Side-chain edits in a minibinder against a GIY-YIG domain-containing protein

The target is a GIY-YIG domain-containing protein from Alphaproteobacteria.

Target sequence: MISHRDFLDPSHEAPARAGNTGSGGKKVAFFTYIVTNKPRGSLYCGQTDDINRRAWEHRNRVLKGYSHQYNCTALVWFETFESRENALARERQIKNWKRDWKIELIEAANPDWRDLADTLI

Starting binder sequence: PSKEEKAFEIARELGEKYGVNVNLFPDASLRAYIFLVAVPHEDAKELIISENASLEEIREQMENHIKRVLQ

Computed backbone of the complex, before any changes:
């Protein structure tokens, strides 16, 4: 069954683990992401362990006088994972999807195709 | 210029030669360059090029990839 929304449901109804607030060390995170050149344009799905650097690389691979030459500069979707294996598996899954499914994924969370790099720290 | 910058200039040159939009960026975890060719209304076409490839090999791989995309 592929119709389950629980797999991708961002609404988390379970409460945060209550009772103890421990300060943990920095967690290692992995990301699967999609960049594009324009709404419903050319898409690229990739994986990284440094989403800020990767977004910067996609946005800033521009030399003087060529700012519109390069494609797929806007980060329009990403998902966070605790393991590289899961992020890579998600990347391969999305790369095998029909284009319309990728567009539906993006538009579900980002209907205006905003460059999400502006929301990164 | 660094090897990455020279590879980027090769990608730009080939994109202009064949009239395609391209991008190039390094990926440290793969120890590779990722070369993308944009195709209107389709997914970009990815080529992964070892960071150890010579600039001559990088140019050859990029050009062959573009030709395959344009077929």

All structures and binding changes described here are computed predictions, not laboratory measurements.

1. The first mutant combines A44S and E46P and is predicted to impair binding severely relative to the starting design, which remains the parent (the best design so far). In the parent, binder loop residue A44 forms a backbone hydrogen bond with target L43, while E46, in the binder's third strand, hydrogen-bonds to target Y44 and forms a salt bridge with target K95. The mutant cannot be placed reliably on the target. Proline removes the carboxylate and may distort the strand, but its effect cannot be separated from that of the serine.

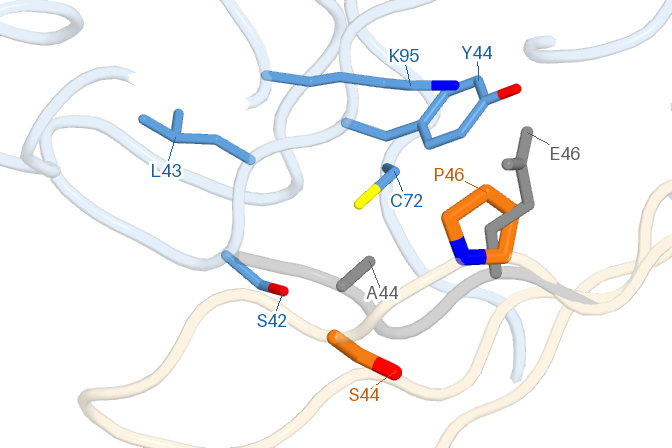
A44S and E46P overlaid on the parent's pose near target L43, Y44 and K95, with old side chains gray, new ones orange and target residues blue. Throughout, dashed lines are the polar contacts of just the one model drawn; the text counts only contacts that most of the models share.

2. With F25D and V39T, the modelled interaction gets much weaker. F25, in the binder's first strand, rests against target Y44, R54 and H58, whereas binder loop residue V39 only grazes target S42. No dependable binding mode emerges for the mutant. Trading a well-packed aromatic ring for a small, charged group seems the likelier cause, although neither edit is tested alone.

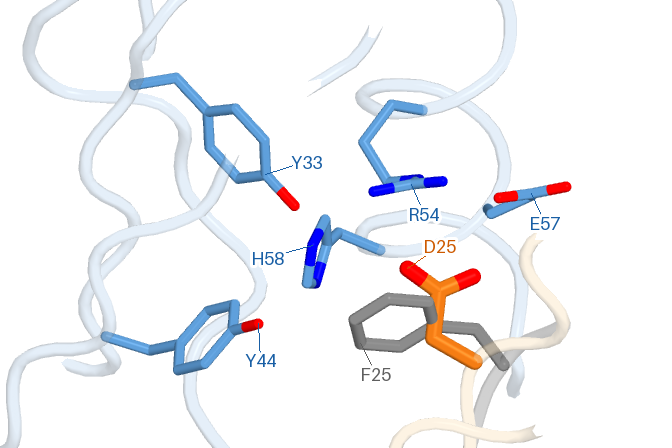
F25D overlaid on the parent's pose, with target Y44, R54, E57 and H58.

3. The loop edit A38I is predicted to improve binding. Alanine scarcely reaches target S42 and N71, but isoleucine lies against target Y70 and C72. Binder N21 also gains contact with target Y66 and a hydrogen bond to the backbone of target S67. The larger hydrophobic side chain probably fills space that a methyl group leaves open. This mutant becomes the parent.

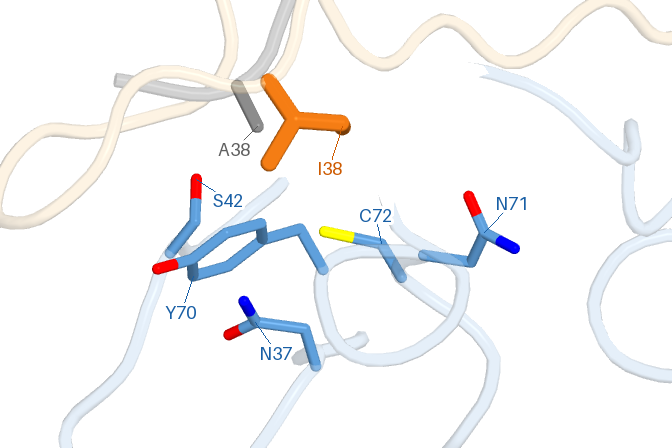
A38I beside target S42, Y70, N71 and C72.

4. F8Y, in the binder's first helix, is expected to leave affinity about the same. Phenylalanine contacts target R61 and L63, and tyrosine contacts R61 and K64; elsewhere, binder N21 loses its packing against target Y66. Either ring appears able to lie along the arginine side chain, with no evident benefit from the hydroxyl in this setting. The parent is unchanged.

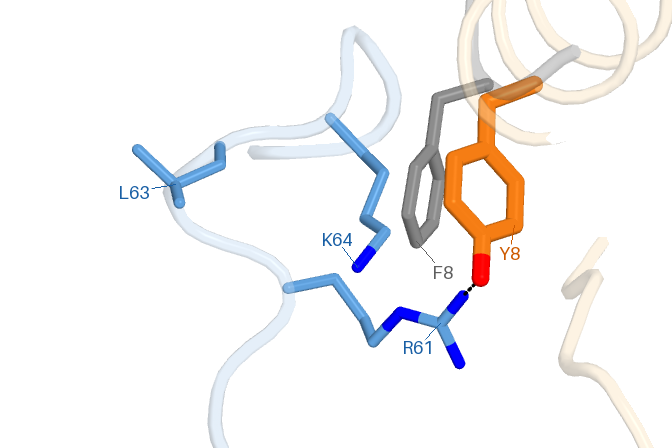
F8Y beside target R61, L63 and K64.

5. Together, I34T and D43N are predicted to diminish binding sharply. I34, in the binder's second strand, has only marginal contact with target Y44, while binder loop residue D43 forms a salt bridge with target K102. The mutant's position on the target is uncertain. Asparagine keeps roughly the shape of aspartate but lacks its charge, so the lost ion pair is a plausible explanation, though the threonine may also contribute.

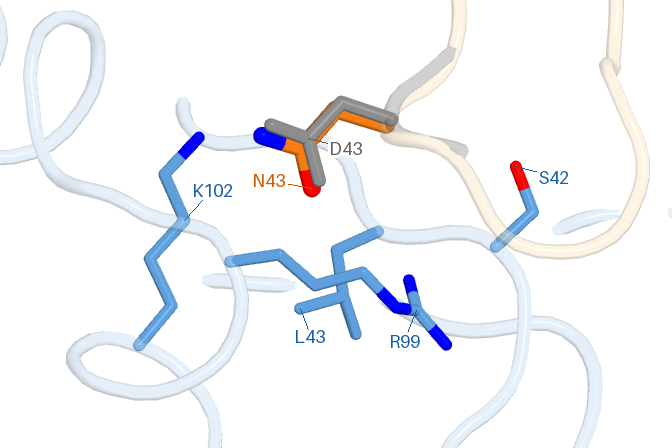
D43N overlaid on the parent's pose, with target S42, L43, R99 and K102.

6. Pairing F8Y with E42I is predicted to be very harmful. In the parent, binder F8 lies against target R61 and L63, and binder loop residue E42 hydrogen-bonds through its backbone to target S42; the mutant yields no trustworthy complex. Because F8Y alone is neutral, E42I is the probable cause. A branched, hydrophobic side chain may suit this loop poorly.

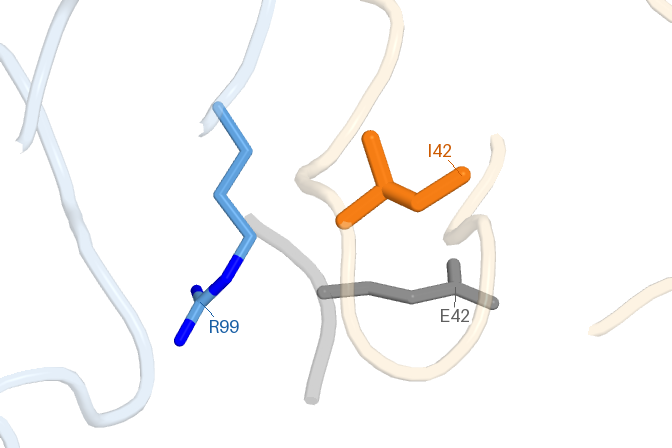
E42I shown with target R99.

7. E42N alone is expected to reduce affinity greatly. The mutant has no well-defined placement, and the parent's contacts do not explain the loss, since asparagine could in principle make the same backbone bond to target S42. Glutamate may help shape the binder loop or provide longer-range attraction to target R99. Polarity alone appears insufficient.

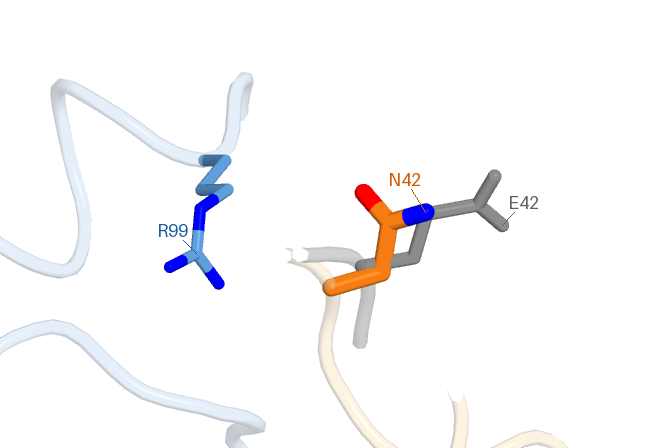
E42N overlaid on the parent's pose, with target R99.

8. The mutant carrying I34Q and E42I is predicted to impair binding heavily. Neither the light contact of binder I34 with target Y44 nor the backbone bond from binder E42 to target S42 can be assessed afterwards, because the modelled complex is unreliable. The result agrees with the earlier replacements of E42 and so says little about glutamine at position 34.

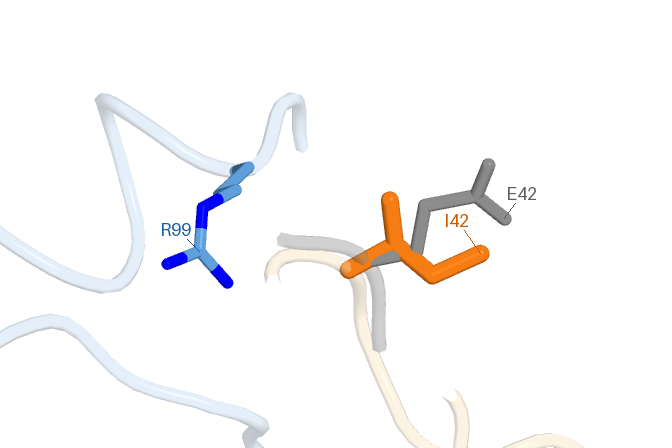
E42I and target R99 in close-up.

9. The single edit D43V makes the modelled interaction far weaker. Valine cannot reproduce the salt bridge between binder D43 and target K102, and no convincing bound arrangement is found. Position 43 is now isolated as sensitive. Both valine and the asparagine of mutant 5 remove the negative charge, suggesting that this basic part of the target favors an acidic partner.

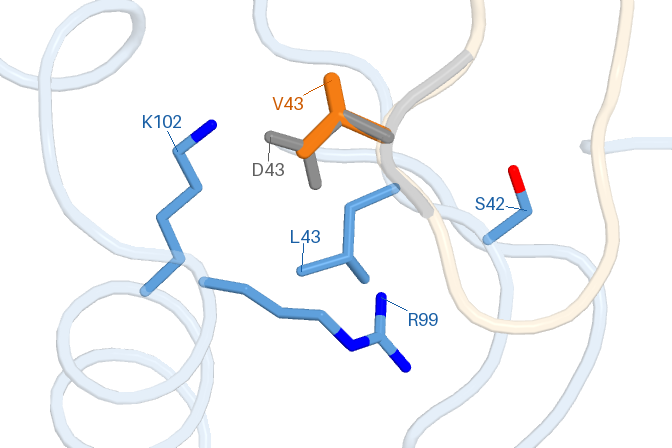
D43V overlaid on the parent's pose, near target R99 and K102.

10. N21K with N23I is predicted to diminish binding substantially. In the parent, binder loop residue N21 hydrogen-bonds to the backbone of target Y66 and S67, and N23, in the binder's first strand, to that of target C72. The lysine merely brushes target Y70 and N71, while the isoleucine sits against target N71 and T73. Binder E4 also loses its salt bridge to target R61. New packing, including binder I34 against target Y44, apparently fails to compensate for the lost polar contacts, though neither edit can be blamed individually.

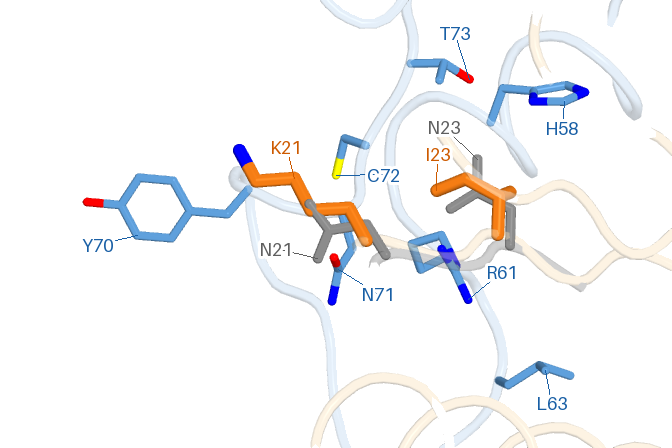
N21K and N23I with target Y70, N71, C72 and T73.

11. L24E and E42D together are expected to reduce affinity steeply. Binder L24, in the first strand, has only glancing contact with target R61 and L63, and binder E42 makes its backbone bond to target S42. The mutant cannot be positioned with confidence. Aspartate retains the charge but may be too short, or a glutamate at position 24 may disturb the binder's own fold; the pair does not distinguish these possibilities.

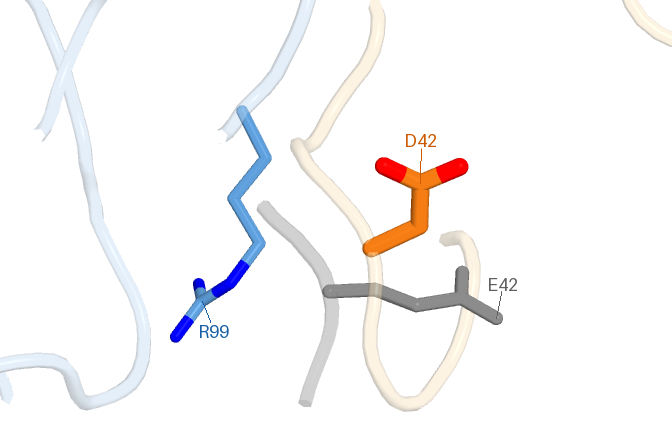
E42D shown with target R99.

12. Combining F8Y and G15V, both in the first helix, is predicted to boost binding greatly. G15 has no consistent target contact, whereas V15 nestles against target L63 and K64. Binder Y8 keeps the ring's contacts with target R61 and L63 and adds a hydrogen bond to the R61 backbone. Binder V20 gains a backbone bond with target G65, binder E5 replaces E4 as the salt-bridge partner of target R61, and binder N21 gives up contacts with target Y66 and S67. Since F8Y alone is neutral on the same parent, the added hydrophobic surface of valine probably drives the gain, possibly in cooperation with the tyrosine. Both edits join A38I in the new parent.

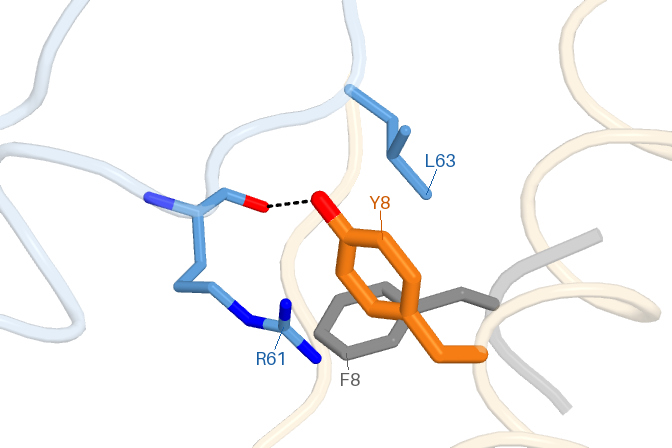
F8Y beside target R61 and L63.

13. The loop edits N21E and H41N are predicted to be helpful. Binder residue 21 exchanges a hydrogen bond to the backbone of target G65 for packing against target V62 and K64, where the lysine may favor a nearby negative charge. Binder residue 41 remains at the fringe of target K38 and R99. The contacts change mainly at position 21, but the credit belongs to the pair, and both edits are carried forward.

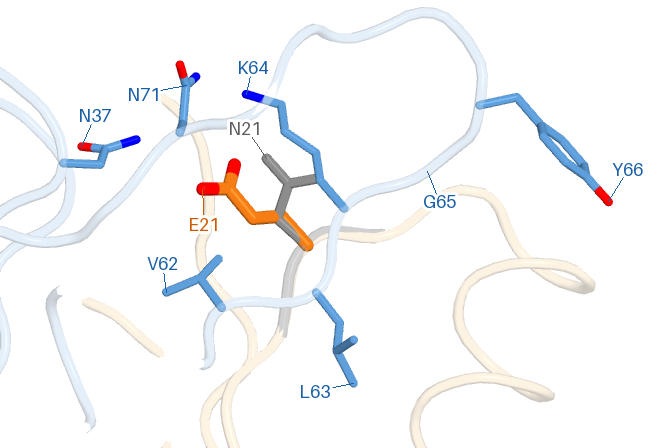
N21E among target V62, L63, K64 and G65.

14. L36E, in the second strand, is predicted to be highly harmful. The parent's leucine leans on the ring of target Y44, and the mutant lacks a credible binding mode. Glutamate probably fails because it replaces a hydrophobic contact with a charge that is costly to shield from water.

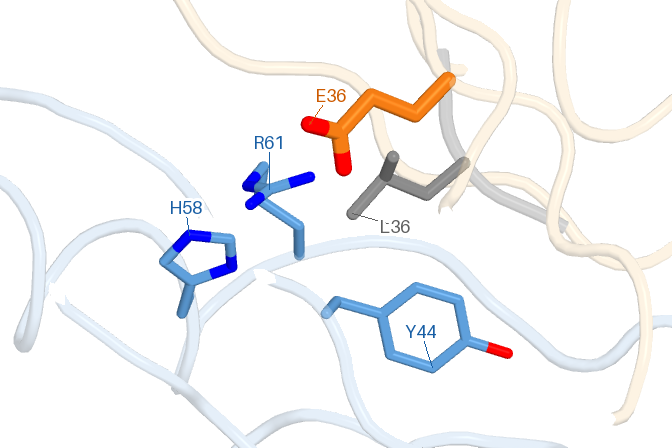
L36E with target Y44, H58 and R61.

15. With V22W, in the first strand, the modelled interaction becomes much weaker. Valine both touches target L63 and pairs with it through a backbone hydrogen bond. Tryptophan instead meets target Y66, and the binder shifts on the target. Binder Y8 loses its hydrogen bond to target R61 and its contact with L63, while binder E21 picks up target Q69 and Y70. The indole seems too bulky to preserve the close backbone pairing.

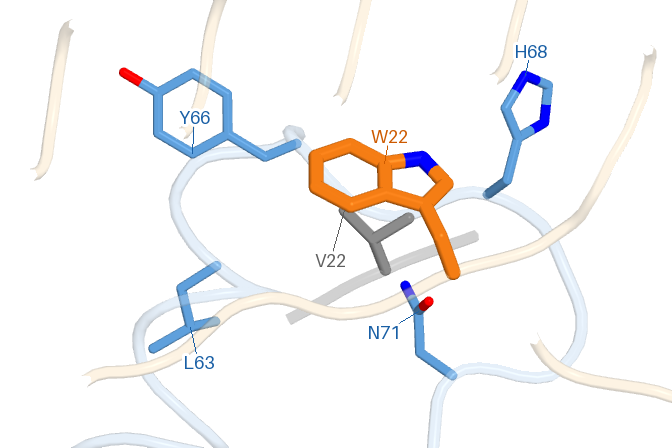
V22W with target L63, Y66, H68 and N71.

16. A44G is predicted to be harmless, with no clear gain. Glycine preserves the backbone hydrogen bonds to target S42 and L43, which suggests that the methyl group is dispensable. Elsewhere, binder R12 gains hydrogen bonds to target H68 and Y70, while binder V20 loses its bond with target G65. The parent keeps alanine.

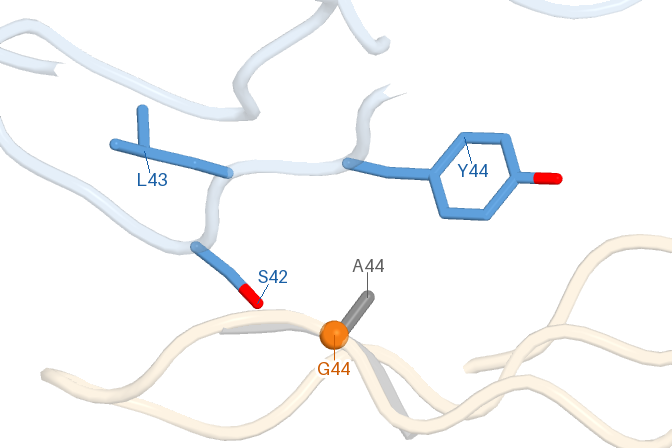
A44G beside target S42, L43 and Y44.

17. Y8Q together with G19H is expected to reduce affinity by a wide margin. Glutamine only skims target R61 and L63, giving up the tyrosine's packing and hydrogen bond. Binder loop residue 19 goes from faint contact with target G65 to resting against target Y66, and binder N23 loses its bond to the backbone of target E57. Removal of the aromatic ring is a reasonable explanation, but replacing a loop glycine could also strain the binder.

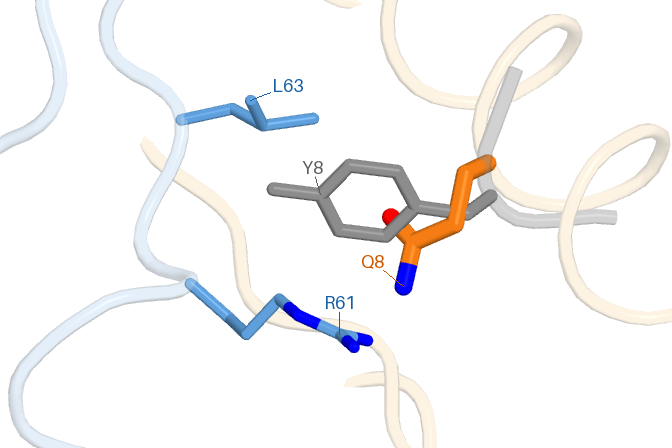
Y8Q beside target R61 and L63.

18. Y8N and D27N are jointly predicted to impair binding strongly. Asparagine at binder position 8 retains only slight contact with target L63 and no longer engages R61. Binder residue 27, in the first strand, stays peripheral to target Q47 and R54. Binder N23 gains hydrogen bonds to target H58 and R61, but binder S29 and I38 lose their packing against target R84 and V62, respectively. As in mutant 17, loss of the ring is the likely cause, though it is not isolated.

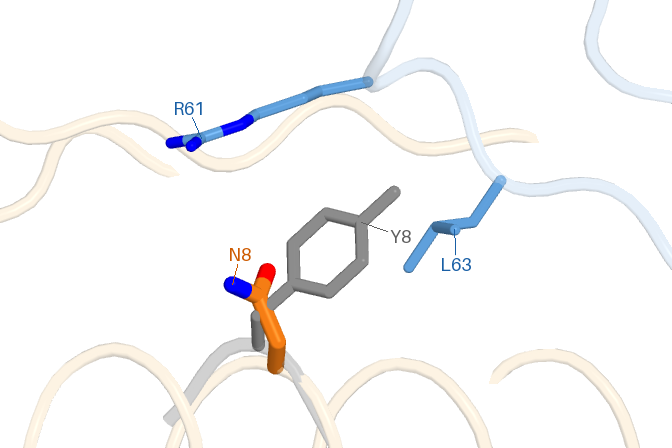
Y8N beside target R61 and L63.

The best design overall is mutant 13, which carries F8Y, G15V, N21E, A38I and H41N. Its interface is modelled with confidence, and it is predicted to bind far better than the starting design.

Final binder sequence: PSKEEKAYEIARELVEKYGVEVNLFPDASLRAYIFLVIVPNEDAKELIISENASLEEIREQMENHIKRVLQ

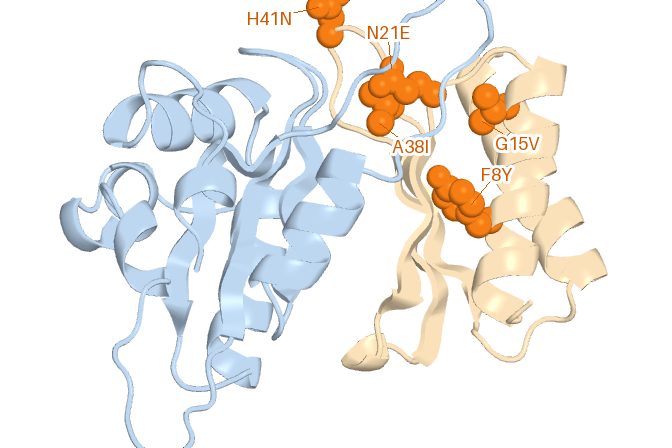
The whole final complex, with the target pale blue, the binder pale orange and side chains that differ from the start as orange spheres.

The predictions favor a binder that covers the target loop from R61 to G65 with well-fitted side chains and pairs with its backbone. On the binder, this means an aromatic ring at position 8, valine rather than glycine at 15, and a compact valine at 22, with the backbones of V20 and V22 bonded to target G65 and L63. Isoleucine is preferred to alanine at binder position 38, where it finally contacts target N37 and V62. Glutamate at 21 is favored at least in combination with asparagine at 41.

Around target Y44, the predictions favor hydrophobic packing from binder L36 and probably F25. Toward the target's basic helical residues they favor acids: in the final complex, binder D43 forms salt bridges with target R99 and K102, and binder E46 with target K95, although E46 is never edited alone. Binder position 42 is best left as glutamate even though its contact runs through the backbone, whereas position 44 accepts alanine or glycine. The changes to avoid are removing these acids, placing a negative charge in the hydrophobic contacts with target Y44, crowding binder position 22 and, on the evidence of paired edits, exchanging the ring at position 8 for a polar amide.